# Reshaping a nanobody's contact with a GAF domain

The starting design is a nanobody that meets its target, a GAF domain-containing protein from Micromonosporaceae, with all three CDR loops and part of its framework. Structures and binding effects here all come from computational prediction, not from experiments.

Target sequence: MIRSNEKIANLGRMRGLAAYDLFNPDLHDRLQVICRRSAGRLDVPIAAVQAVLDTATATLAASDPEHDLVSSGGGPNEFTFCPQVVLDEAPYVVDDLRDDPVHGANPVVQVGLVRSYAGIPLRLPSGHILGAHCAMSGEPHAFTDAEIAELTTAADEVVDIIRHYELNLSAS

Starting nanobody: QVQLQESGGGLVQPGGSLRLSCAASGSTDGISFMGWYRQPPGKQREWVATIFSNGLILYADSVKGRFAISRDNAKNTVYLQMNDLKPEDTAVYYCNALRGIWESWGQGTQVTVSS

The two are predicted to dock like this:
Amino acid sequence: MIRSNEKIANLGRMRGLAAYDLFNPDLHDRLQVICRRSAGRLDVPIAAVQAVLDTATATLAASDPEHDLVSSGGGPNEFTFCPQVVLDEAPYVVDDLRDDPVHGANPVVQVGLVRSYAGIPLRLPSGHILGAHCAMSGEPHAFTDAEIAELTTAADEVVDIIRHYELNLSAS
Amino acid sequence: QVQLQESGGGLVQPGGSLRLSCAASGSTDGISFMGWYRQPPGKQREWVATIFSNGLILYADSVKGRFAISRDNAKNTVYLQMNDLKPEDTAVYYCNALRGIWESWGQGTQVTVSS
């Protein structure tokens, strides 16, 4: 199996992700509350919490889970933007993805499904980045400093919630 | 876990056709997508086509119009119909899937288009 990037496919990062019960229904419901708040505050149709895996990105929660951008529950890393957050270890914010030199050729941008994206890294207690809390639209969106600050605060809350779902059974 | 098994590879002349199959078994409820990648000799793996659970289908530009991906939900099987094959389509073809955080890959099936 060919891996696309050592930062994405890092074994320590992948083991860190696997330490959490990421599809716990209670976790999902709590994260969805945050996603709905972020979508409302940024005035975008979709905010989500996404886990970046070796070759794919999985959606843990979304503001509108029936929306076409998130209803499948995940996609190959070639089609998503949260991997860029993991690669950069920093926020990735693009007002119009068609203007972006890295992702302008991305298939979902070319077919018109996503035009704008803001993602904030979800840094676990281990220091590894799980993925991103993100906002996206099928239209260009001029992300303001205040909107990015709101999304950043929400990302911190996401991490605080996730850390309570560790699978360490010896601590029962 | 999802287990994936590819079949349908082989040797074919330019202009010919092959149909690849990828049968999913095990814990198949909740698959987000299934798709195909290929690795040409001496080159990096490249994306070919993906079918998402919500019905979206995407193709790489190099195969658009020649390849068709489809799914039989009753058999949990995804197909890649490859028409008008060219020597540059020679590769090992891999099926993949995502269920939750569980990524699955098949072992690969060789397609050789000799001219």
């Amino acid at each position: 199996m060919i891996r696309s990037n050592e930062k994405i496919a890092n074994l320590g990062r992948m083991r860190g992700l696997a330490a959490y019960d990421l599809f716990n229904p209670d976790l999902h419901d709590r994260l969805q509350v945050i996603c709905r708040r972020s979508a409302g505050r940024l005035d975008v149709p979709i905010a989500a919490v996404q886990a970046v895996l070796d070759t794919a990105t999985a959606t843990l929660a979304a503001s509108d889970p029936e929306h076409d951008l998130v209803s499948s529950g995940g996609g190959p890393n070639e089609f998503t933007f949260c991997p860029q957050v993991v690669l950069d270890e920093a926020p990735y914010v693009v007002d119009d993805l068609r203007d972006d030199p890295v992702h302008g050729a991305n298939p979902v941008v070319q077919v018109g499904l996503v035009r704008s994206y803001a993602g904030i890294p979800l840094r676990l207690p281990s220091g590894h980045i799980l993925g991103a809390h993100c906002a996206m639209s099928g239209e260009p969106h001029a992300f303001t400093d205040a909107e990015i600050a709101e999304l950043t605060t929400a990302a911190d809350e996401v991490v605080d919630i996730i850390r309570h779902y560790e699978l360490n059974l010896s601590a029962s | 876990q999802v287990q994936l098994q590819e079949s349908g590879g082989g040797l074919v002349q330019p202009g010919g056709s092959l149909r690849l199959s990828c049968a999913a078994s095990g814990s198949t409820d909740g698959i987000s997508f299934m798709g195909w990648y290929r690795q040409p000799p001496g080159k990096q793996r490249e994306w070919v086509a993906t079918i998402f659970s919500n019905g979206l289908i995407l193709y790489a530009d190099s195969v658009k119009g020649r390849f068709a991906i489809s799914r039989d939900n009753a058999k949990n099987t995804v197909y890649l119909q490859m028409n008008d094959l060219k020597p540059e389509d020679t590769a090992v073809y891999y099926c993949n899937a995502l269920r939750g955080i569980w990524e699955s890959w098949g072992q690969g099936t060789q397609v050789t288009v000799s001219s």

Residues are numbered sequentially along each chain, without an antibody numbering scheme. The nanobody's CDR3 lies against target residues L53 to A58, while CDR1 and CDR2 cover the target stretch from S71 to P76. Binder framework residues Y37 and W47 meet the target helix carrying E78 and F79. Each step modifies the baseline, the best design so far, and is judged against it.

## CDR3 and CDR1 along the target's strands

Step 1. For the E103→G variant, the interface with the target is predicted to bind far worse. The binder's glutamate hydrogen-bonds to the backbone of target D54, T55 and A56, and to the T55 side chain. Glycine keeps no lasting contact. That network apparently outweighs any repulsion between the glutamate and the target's nearby D54.

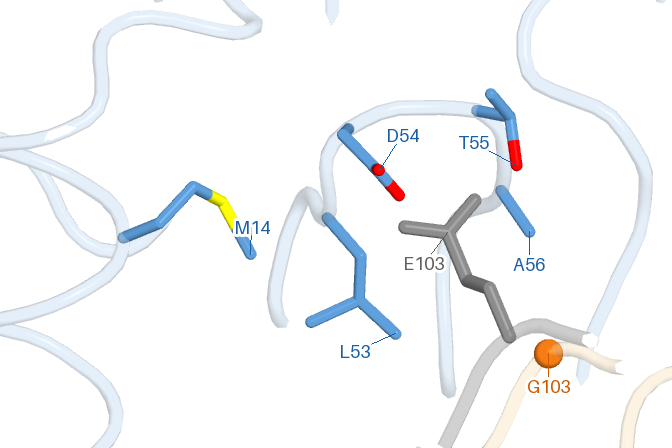
E103→G beside target L53, D54, T55 and A56, with the old side chain in gray, the new in orange and target residues in blue. The close-ups each come from a single predicted structure, whose polar contacts are dashed; some don't hold up in repeat predictions, and the text doesn't count them.

Step 2. Together, S32→Y and I101→L severely compromise predicted affinity. Tyrosine lies against target S72, G73 and G74 but lacks the serine's hydrogen bond to the S72 backbone. Leucine keeps the isoleucine's contacts with target F23 and L53 and adds L22. Binder E103 also loses its bond to the target D54 backbone. This step alone cannot divide the blame.

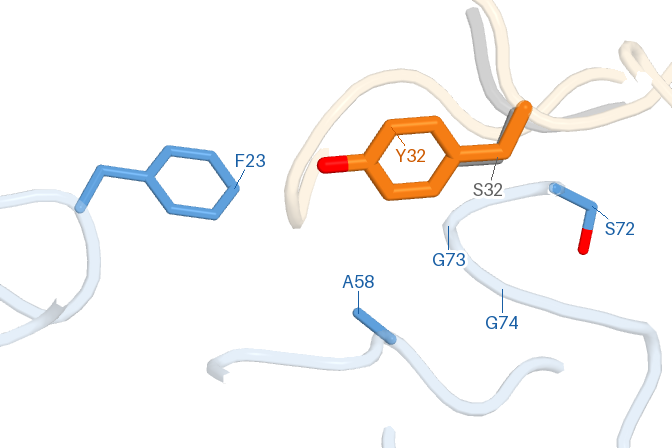
S32→Y near target S72, G73 and G74.

Step 3. When you put F33→W and F52→G into the binder, modelled affinity falls sharply. Tryptophan makes hydrogen bonds to target S72 and G74 but gives up the phenylalanine's contact with A56. Glycine abandons target S72, P76 and F79, and binder S32 and N54 each lose a bond to the target backbone. Extra bulk at one site, a gap at the other, or both could be responsible.

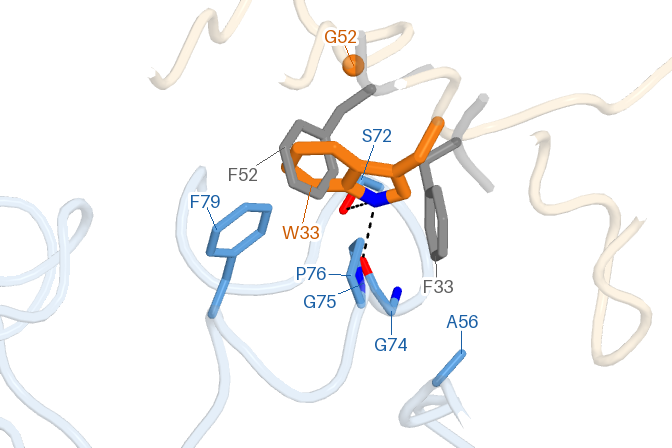
F33→W and F52→G around target S72, G74, G75, P76 and F79.

Step 4. Predicted affinity following F33→L turns out much lower. The phenylalanine spans target A56, G74, G75 and P76, whereas leucine reaches only G75. Binder Y37 also loses its hydrogen bond to target E78. Glycines leave the backbone exposed, and a flat ring probably covers that surface better than a branched chain.

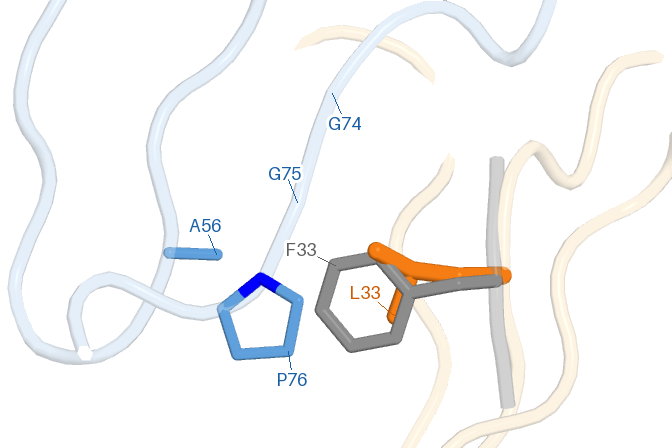
F33→L against target A56, G74, G75 and P76.

## The CDR3 contact at target A56 and A58

Step 5. The L98→I variant is predicted to bind far worse. The binder's leucine nestles against target A56, A58 and G74, but with isoleucine the complex cannot be placed reliably, so there are no new contacts to interpret. The two side chains are isomers, which suggests that shape matters here.

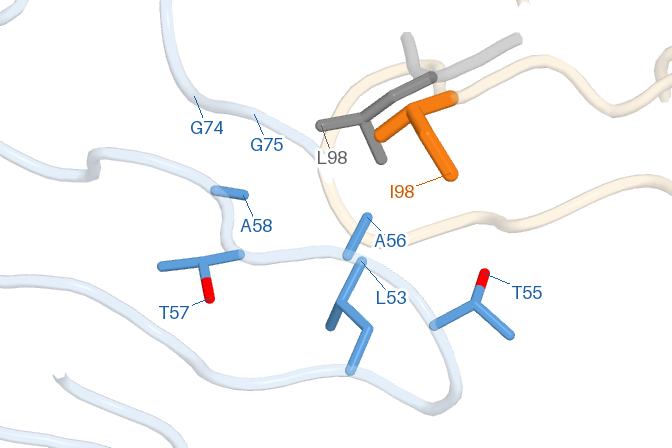
L98→I near target A56, A58 and G74.

Step 6. The pair S32→T and L98→V heavily compromises computed affinity. Threonine only grazes target S72, without the serine's hydrogen bond, and valine just brushes target A56. Binder Y37 and N54 lose bonds to target E78 and D68, respectively. Both new side chains branch close to the backbone, and either may fit poorly.

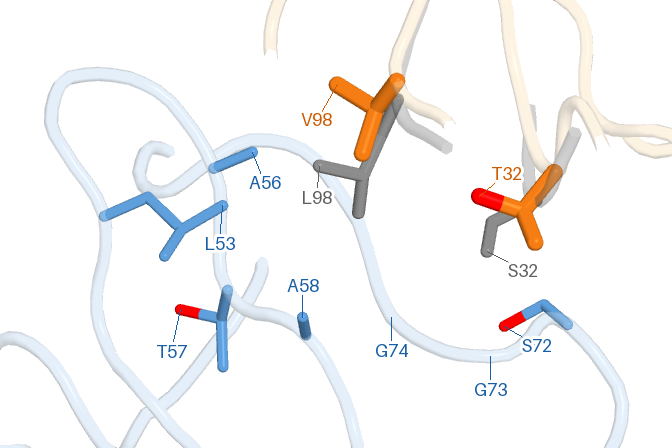
S32→T and L98→V near target A56, A58, S72 and G74.

Step 7. Put S53→G and L98→H into the binder, and expected affinity drops steeply. Glycine removes a serine that bonds to the target S72 backbone, while histidine brings a polar ring to the leucine's nonpolar site. No dependable binding arrangement emerges, so contacts cannot explain the loss.

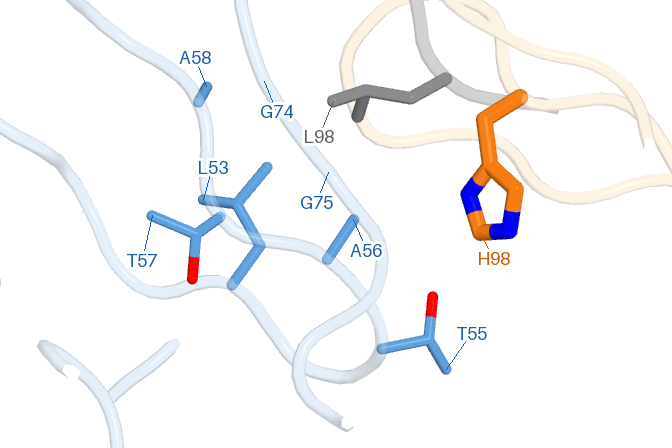
L98→H near target A56, A58 and G74.

Step 8. Modelled affinity after L98→F is much lower. Phenylalanine keeps target A56 but loses A58 and G74, and binder S32 slips away from target G73 and G74. With smaller, larger and isomeric replacements all faring badly, the site seems to need leucine's particular outline. The starting design remains the baseline.

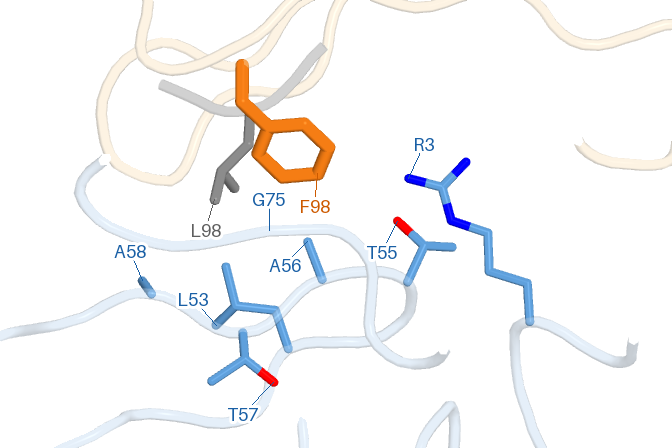
L98→F beside target A56, A58 and G75.

## The patch around target F23

Step 9. With I101→L alone, the interface is predicted to bind better, and this variant becomes the baseline. Leucine retains target F23 and L53 and adds L22, perhaps because branching farther from the backbone suits this hydrophobic patch. Over in CDR2, binder S53 and N54 form new hydrogen bonds with target S72. The result points to S32→Y as the costly change in step 2.

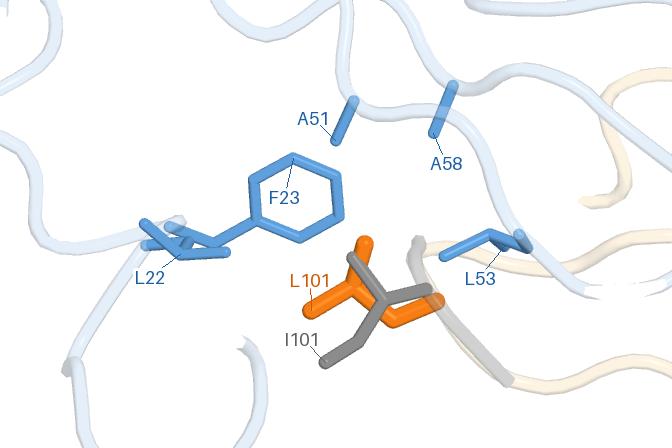
I101→L among target L22, F23 and L53.

## CDR2 and the surface around target F79

Step 10. Combining S53→D with L56→V badly compromises predicted affinity. Aspartate still hydrogen-bonds to target S72, as the serine does, but binder N54 loses its backbone bond to that residue. The shorter valine no longer reaches target L113. The added charge and the lost hydrophobic contact are both plausible causes.

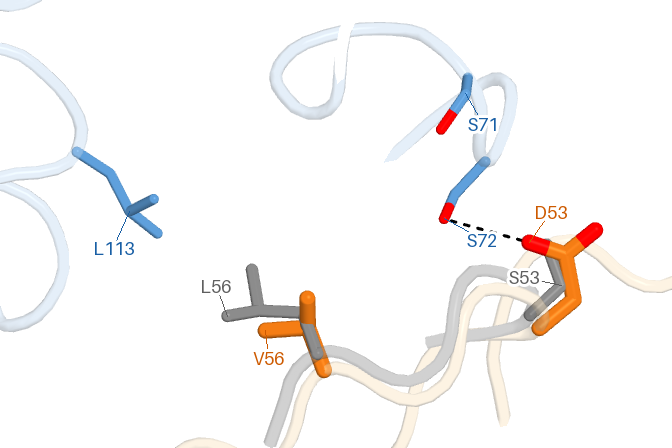
S53→D and L56→V near target S71, S72 and L113.

Step 11. When F33→H and T50→Y go into the binder, computed affinity falls a long way. Histidine keeps target G75 and P76 but loses A56 and G74. Tyrosine touches the same target residues as threonine, P76 and F79, so its bulk adds no new partner. Binder S32, S53 and N54 each lose a hydrogen bond to target S72, suggesting that one or both changes unsettle the loops.

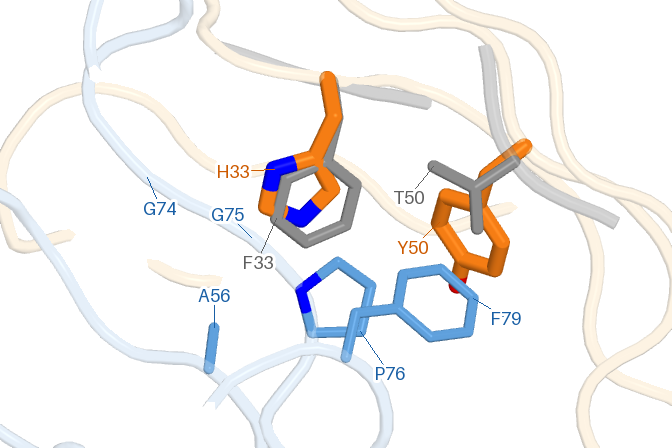
F33→H and T50→Y around target A56, G75, P76 and F79.

Step 12. Expected affinity following N54→D and L58→V turns out far lower. The asparagine bonds to target S71, S72 and the D68 backbone. Aspartate loses all of this and places a negative charge near D68, an unfavorable pairing. Valine keeps target F79 but trades V111 for P107, and its share of the loss is unknown.

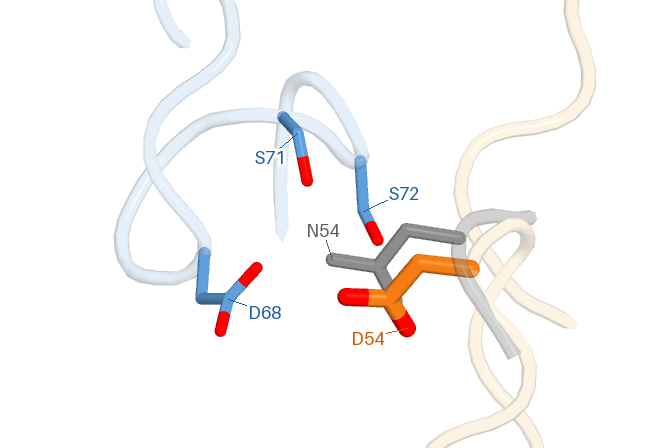
N54→D beside target D68, S71 and S72.

Step 13. For the variant with F52→L and W102→E, the interface is predicted to bind better, and both changes join the baseline. Leucine holds target S72 and F79 while releasing P76. Binder L58 gains target V108, and binder F33 loses target G74. Neither tryptophan nor glutamate at binder position 102 has a stable target contact. The contacts do not clearly explain the gain, and neither change is tested alone.

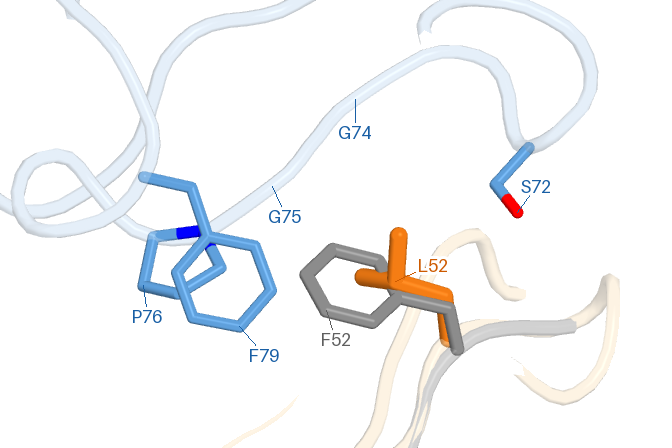
F52→L near target S72, P76 and F79.

Step 14. The pair L58→I and L98→T greatly compromises modelled affinity. Isoleucine keeps target F79 and P107 but loses V108 and V111. Threonine retains only target A56 of the leucine's partners. This fits the earlier sensitivity of binder position 98, though the thinner coverage at 58 may contribute too.

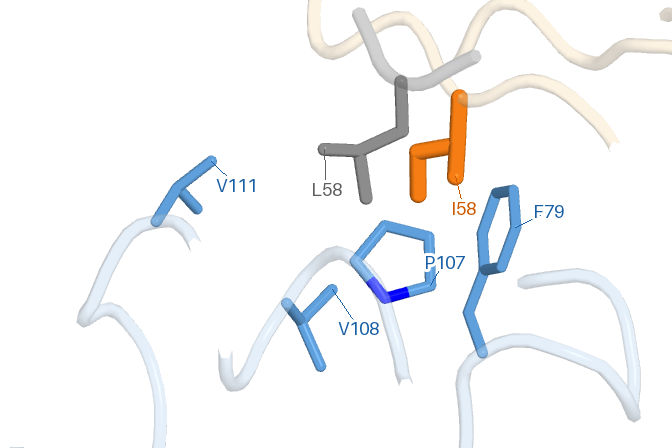
L58→I against target F79, P107, V108 and V111.

## Polar contacts with target S72

Step 15. When you put S53→G into the binder by itself, predicted affinity roughly holds, and the baseline stays. The side-chain hydrogen bond to target S72 disappears, as does binder L52's contact with it, but the glycine backbone still bonds there. The hydroxyl thus looks dispensable, which suggests that L98→H drove the loss in step 7, albeit on an earlier baseline.

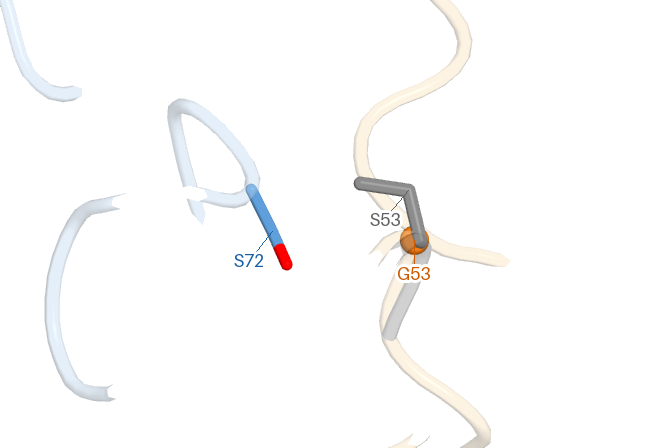
S53→G next to target S72.

Step 16. Computed affinity following S32→N is about unchanged, so the change is not carried forward. Asparagine preserves the hydrogen bond to the target S72 backbone and touches G73 instead of G74. Tyrosine and threonine both lack that bond, so keeping it may be what makes this replacement tolerable.

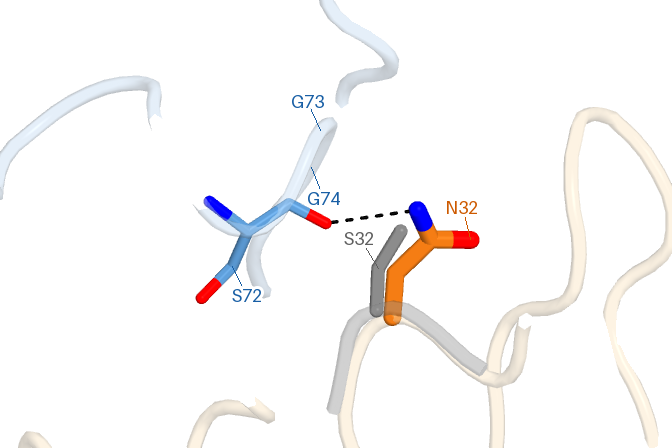
S32→N beside target S72, G73 and G74.

## What the target wants

The best design comes from step 13 and carries F52→L, I101→L and W102→E. It is predicted to bind far better than the start, and its interface is modelled with confidence.

Final nanobody: QVQLQESGGGLVQPGGSLRLSCAASGSTDGISFMGWYRQPPGKQREWVATILSNGLILYADSVKGRFAISRDNAKNTVYLQMNDLKPEDTAVYYCNALRGLEESWGQGTQVTVSS

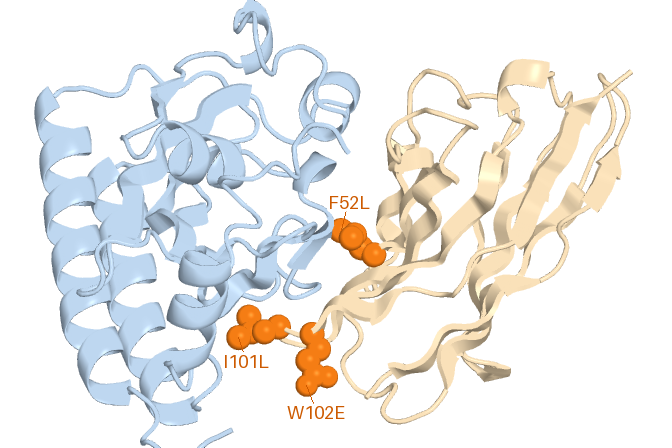
The whole final complex, with the target in pale blue, the binder in pale orange and side chains that differ from the start as orange spheres.

The predictions favor closely fitted hydrophobic side chains backed by hydrogen bonds to the target's backbone. In the binder, the clearest preferences are glutamate at 103 for the target's D54–A56 stretch, leucine at 98 for target A56 and A58, leucine at 101 for the target's L22, F23 and L53 patch, and phenylalanine at 33 over target G75 and P76.

Near target S72, they favor a modest hydrogen-bonding residue at binder position 32, either serine or asparagine, while 53 tolerates glycine. Evidence from paired changes also supports binder N54, leucines at 52, 56 and 58, and glutamate at 102. The changes to avoid are reshaping binder L98, stripping E103 or putting leucine at 33, and probably also placing tyrosine at 32 or a negative charge beside target D68.